Client: The target is a DUF1428 domain-containing protein: MAFISGFLTPVSESRKEEYIDSARIAWPLFKDFGALTMRECWGVDVPDGKVTSFPMAVKLEPGEVVVFSWIEWPDKATCDACMATMETDPRWQDMAMPFDGKRMMFGGFEEVFAG

The starting design is a 74-residue minibinder: DMISLGAAGAFAAAQSVVYALKNLKGEPRFRFVSRVLDDLVRARSPDMIEAVLDLLDNYPELKRRSEEHVRRRQ

What does the site look like?

Consultant: Every structure and outcome here is computed, and none is measured. The binder's first helix lies against target strand residues, including Phe7 and Phe106, and helical residues such as Phe30 and Met83. Its second helix meets the target around Met86 and Glu87, and its third reaches Met97, Lys102 and Phe106. Each design is compared with the current lead, initially the starting sequence.

Client: What happens to affinity when A14L is introduced into the binder?

Consultant: Predicted affinity rises sharply, making this the current lead. In helix 1, leucine keeps alanine's contact with target Phe106, and probably covers the aromatic ring more fully. Elsewhere, binder Asp47 gains a salt bridge to target Lys102, while binder Phe11 loses target Met104.

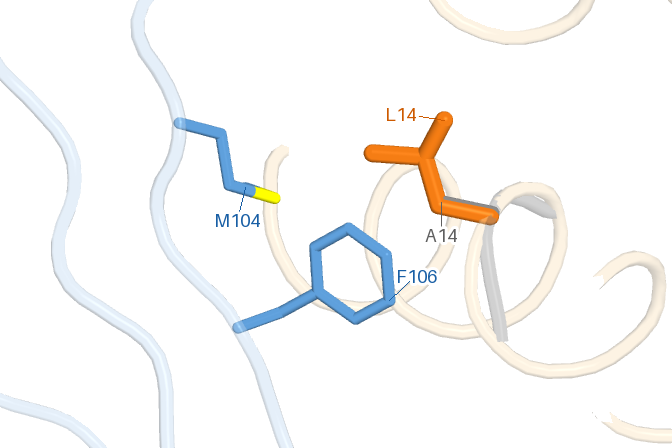
A14L beside target Met104 and Phe106, with the old side chain gray, the new one orange and target residues blue. Dashes in these pictures mark polar contacts in a single prediction; the discussion ignores those that don't recur across predictions.

Client: Weaker or stronger: the binder with I3Q?

Consultant: Neither, by prediction, so Ile3 stays. This residue in the opening loop touches target Ile25, whereas glutamine only grazes Asp94, Met95 and Ala96. A salt bridge gained between binder Arg42 and target Asp94 may offset the lost packing.

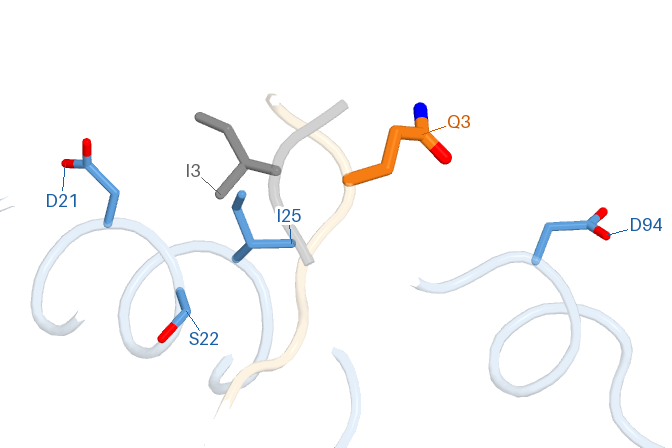
I3Q with target Asp21, Ser22, Ile25 and Asp94.

Client: Give a verdict on A7F: tighter, looser, or the same binding?

Consultant: Much looser in the model. Ala7 in helix 1 nestles among target Phe7, Thr9, Tyr19 and Phe99. The ring loses Thr9 and reaches Met38 and Glu40, while binder Phe11 and Ala12 lose target Phe106 and Phe30, respectively. The bulk probably unseats the helix.

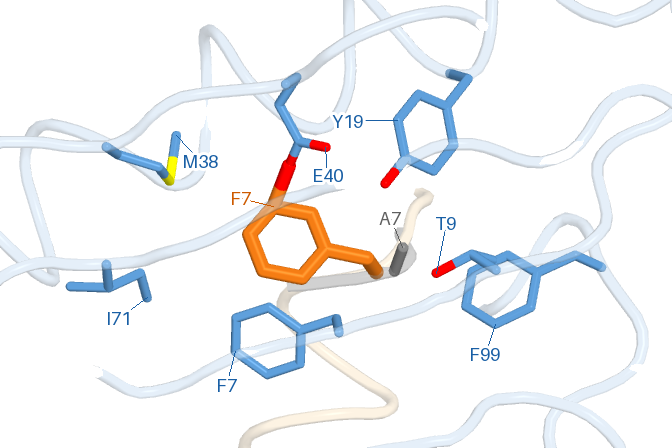
A7F among target Phe7, Thr9, Tyr19, Met38, Glu40 and Phe99.

Client: How does affinity respond to A10Y?

Consultant: It is predicted to fall. Ala10 in helix 1 meets target Met97 and Met104. Tyrosine adds Met95 and Gly101, but binder Asp47 loses its salt bridge to target Lys102. Accommodating the ring may cost more than the added contacts return.

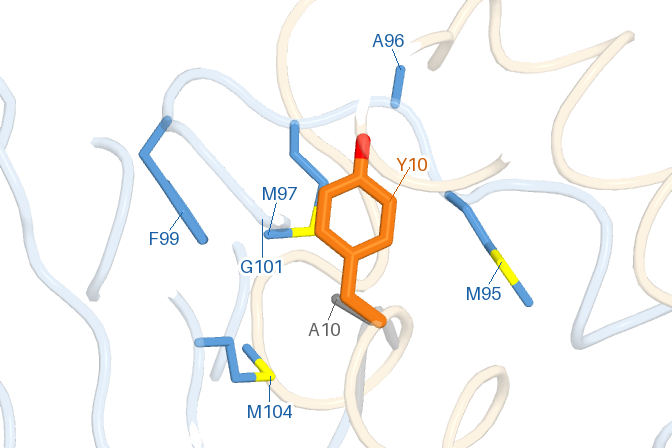
A10Y near target Met95, Met97, Gly101 and Met104.

Client: Is the binder weaker or stronger with L5E?

Consultant: Weaker, as modelled. In the current lead, loop residue Leu5 rests against target Ile25, Ala26, Trp92 and Met95. Glutamate instead forms a salt bridge with target Arg15 and a backbone hydrogen bond to Ser22. These apparently cannot repay leaving the hydrophobic patch.

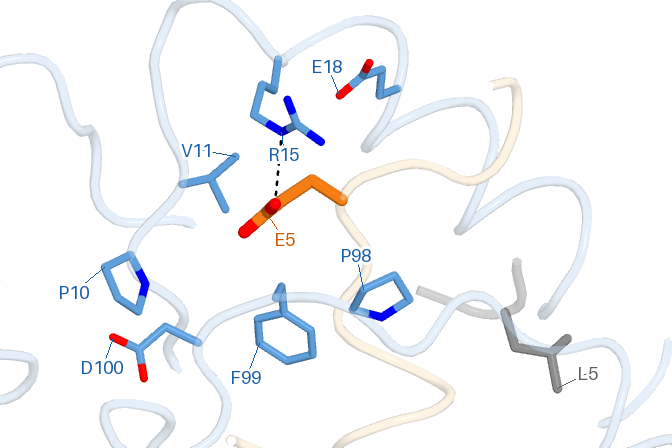
L5E near target Arg15, Glu18 and Phe99, with the old binder laid onto the new pose.

Client: Tighter, looser, or the same with F11L?

Consultant: About the same computed binding, so Phe11 stays. Either side chain reaches from helix 1 to target Ser5, Phe7, Ile71 and Phe106, suggesting that hydrophobic bulk matters more than aromaticity. Binder Gln15 gains a hydrogen bond to target Ser5, while binder Asp47 loses its salt bridge.

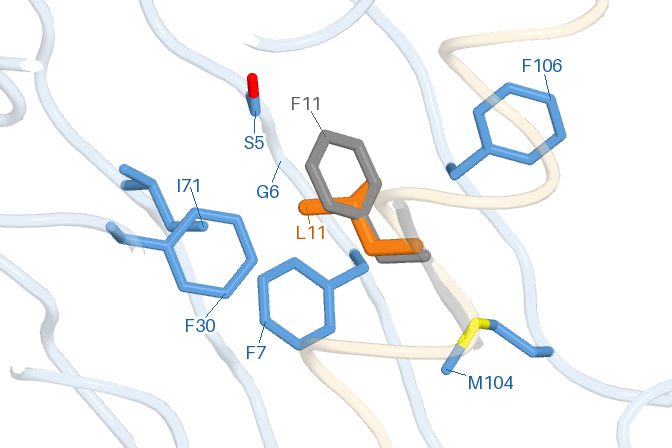
F11L among target Ser5, Phe7, Ile71 and Phe106.

Client: What does M48Q do to affinity?

Consultant: Predicted affinity falls steeply. Met48 in helix 3 lies against target Met97 and Gly101, whereas glutamine merely brushes Gly101 and Lys102. Although similar in length, the polar side chain seems a poor partner for the target's methionine.

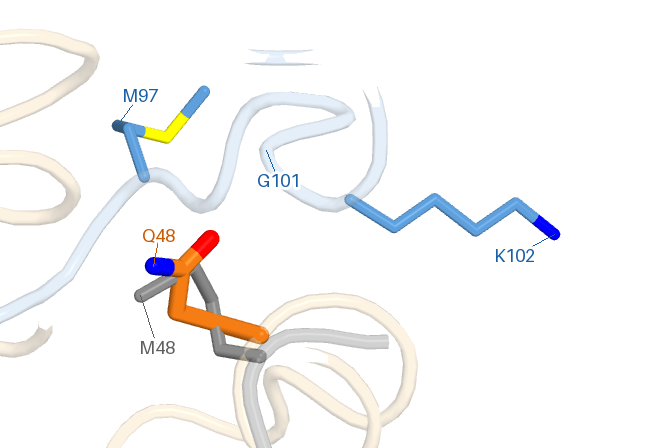
M48Q with target Met97, Gly101 and Lys102.

Client: Weaker or stronger with L55Y?

Consultant: Weaker, the prediction says. Both residues contact target Phe106 from helix 3, and binder Arg42 gains a contact with target Gln93. The contacts do not explain the decline.

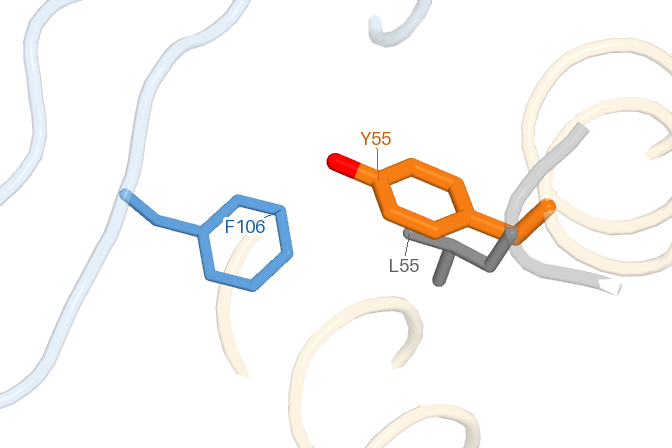
L55Y beside target Phe106.

Client: What is the verdict on S4N?

Consultant: Tighter predicted binding, so S4N joins A14L in the current lead. In the opening loop, serine's hydrogen bond to the target Ala96 backbone gives way to asparagine's contact with Pro98. Binder Ile3 now makes a backbone hydrogen bond with Ala96, and binder Met2 meets target Met95 and Ala96. Better seating of the loop may outweigh binder Asp47 losing its salt bridge to target Lys102.

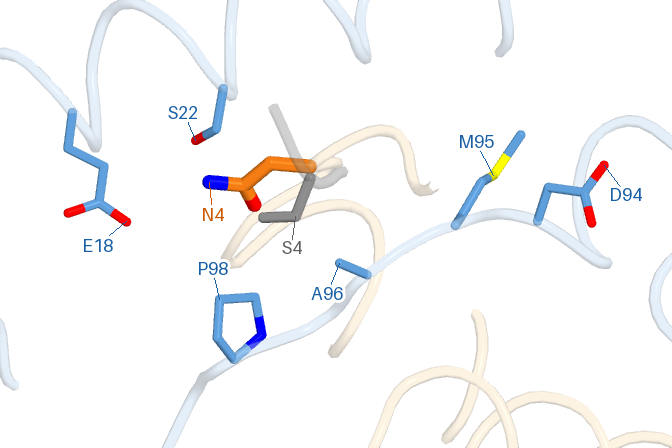
S4N near target Met95, Ala96 and Pro98.

Client: What happens to affinity with A12Y?

Consultant: Computed affinity falls. Ala12 in helix 1 touches target Phe30 and Trp92. Tyrosine keeps both, reaches Cys82, Met83 and Met86, and hydrogen-bonds to Thr85, Trp92 and the Met86 backbone. Crowding is a possible cause, but the richer contacts alone do not account for the result.

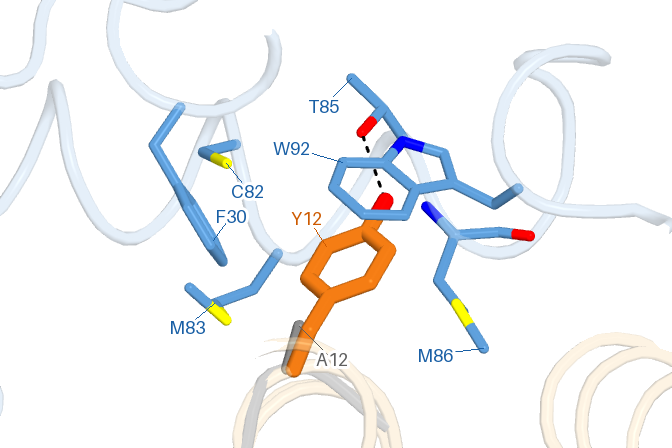
A12Y among target Phe30, Met83, Thr85, Met86 and Trp92.

Client: Does F32R make binding weaker or stronger?

Consultant: Far weaker, by prediction. Phe32 in helix 2 covers target Ala84, Met86 and Glu87. With arginine, the binder cannot be placed reliably, so its new contacts are uncertain. Losing the ring's hydrophobic cover is a plausible cause, despite the nearby negative charge.

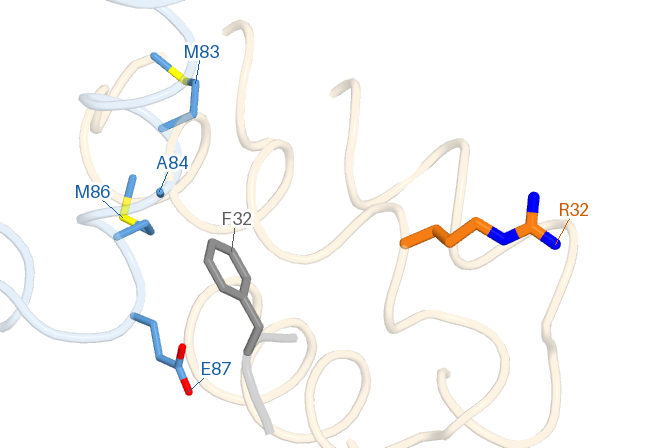
F32R laid onto the earlier design's pose, beside target Ala84, Met86 and Glu87.

Client: And L55P: tighter, looser, or the same?

Consultant: Looser in the model. Leucine's contact with target Phe106 disappears, and proline finds no lasting partner. Lacking a backbone amide hydrogen, proline may also distort helix 3.

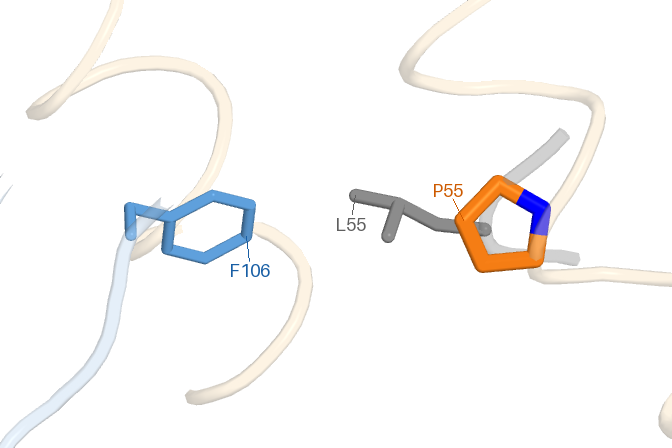
L55P with target Phe106.

Client: Which way does affinity go with D39I?

Consultant: It is predicted to rise, and the mutation is carried into the current lead. Asp39 in helix 2 touches target Gln93, whereas isoleucine engages Met86, Trp92 and Met95. Replacing a charge with a nonpolar side chain probably suits this hydrophobic cluster, even though binder Val36 and Met2 lose their contacts with it.

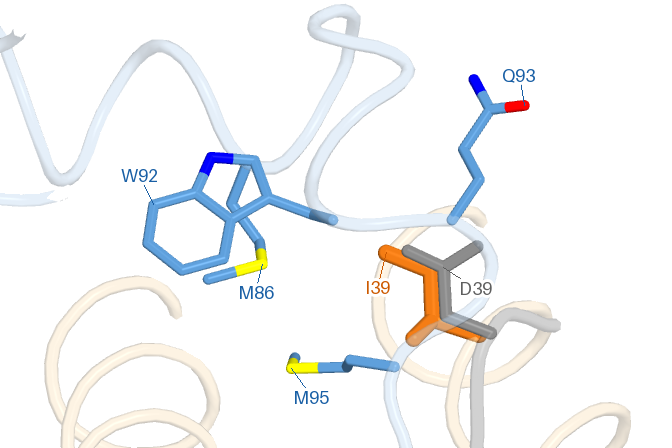
D39I among target Met86, Trp92, Gln93 and Met95.

Client: Weaker or stronger: the design with S16N?

Consultant: Much weaker, as computed. Ser16 in helix 1 fits against target Met83 and Met86. Asparagine hydrogen-bonds to the Met83 backbone but loses Met86. Farther away, binder Ile3 loses its backbone bonds to target Asp94 and Ala96, and binder Asn4 leaves target Pro98. The larger residue may shift the binder enough to loosen that loop.

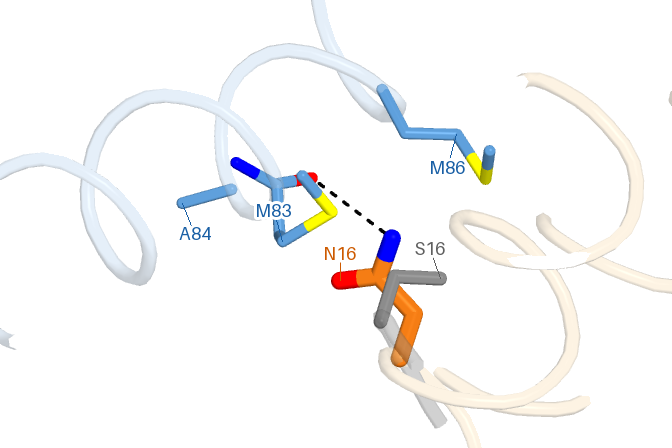
S16N beside target Met83, Ala84 and Met86.

Client: Your verdict on M48I?

Consultant: Predicted binding is about the same, so Met48 stays. Isoleucine preserves the helix 3 contacts with target Met97 and Gly101. Alongside the glutamine result, this suggests that nonpolar character matters more here than exact shape.

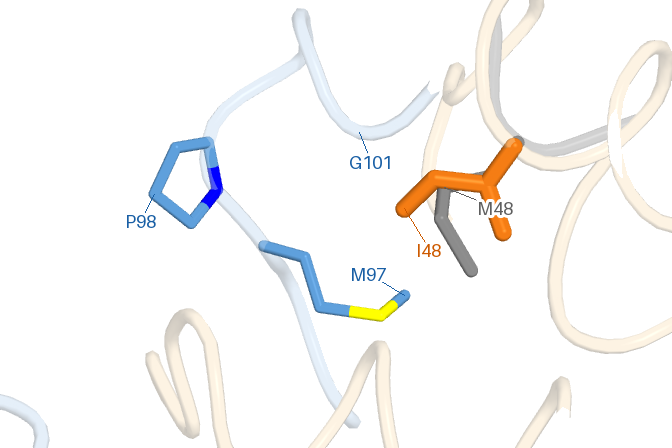
M48I with target Met97, Pro98 and Gly101.

Client: What happens to affinity when A7G is introduced?

Consultant: Modelled affinity falls. Glycine only skims the pocket of target Phe7, Thr9, Tyr19 and Phe99 that alanine occupies, and binder Ala10 loses target Met97 and Phe99. Glycine may also destabilize helix 1. Since phenylalanine fares poorly too, a methyl group appears to match the available space.

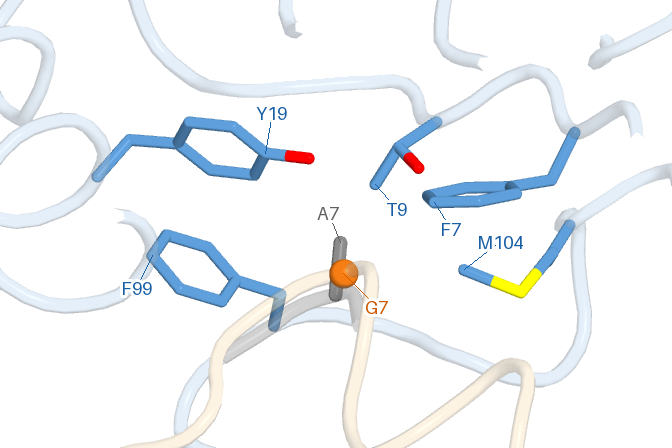
A7G among target Phe7, Thr9, Tyr19, Phe99 and Met104.

Client: Which design comes out best overall?

Consultant: S4N/A14L/D39I, which is predicted to bind far better than the start and has a confidently modelled interface. Its sequence is: DMINLGAAGAFAALQSVVYALKNLKGEPRFRFVSRVLDILVRARSPDMIEAVLDLLDNYPELKRRSEEHVRRRQ

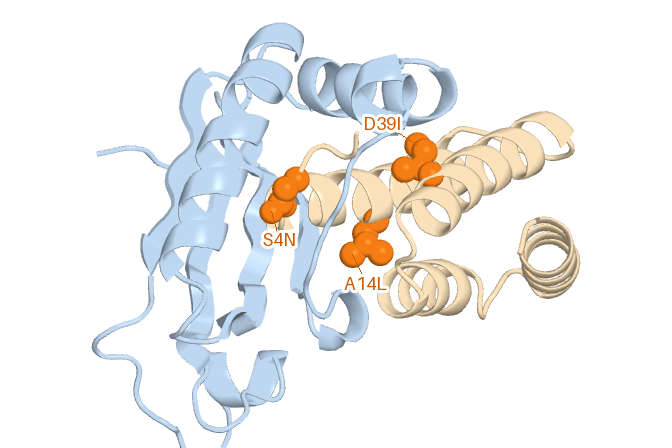
The whole final complex, with the target pale blue, the binder pale orange and the S4N/A14L/D39I side chains as orange spheres.

Client: So what does this target want from a binder?

Consultant: The predictions favor hydrophobic side chains sized to their surroundings. Around target Phe106, that means leucine at binder positions 14 and 55, and phenylalanine or leucine at 11. Binder Phe32 and Ile39 cover the area around target Met86, binder Leu5 meets target Trp92 and Met95, and methionine or isoleucine at binder position 48 suits target Met97. Asparagine is favored at binder position 4, in a loop that pairs with the target's backbone at Asp94 and Ala96.

They also favor keeping helix 1 compact at Ala7, Ala10, Ala12 and Ser16. They disfavor aromatic rings at those alanines, glycine at 7, asparagine at 16, and tyrosine or proline at 55, along with the charged or polar replacements tried at 5, 32 and 48. An added hydrogen bond or salt bridge does not by itself mean better predicted binding.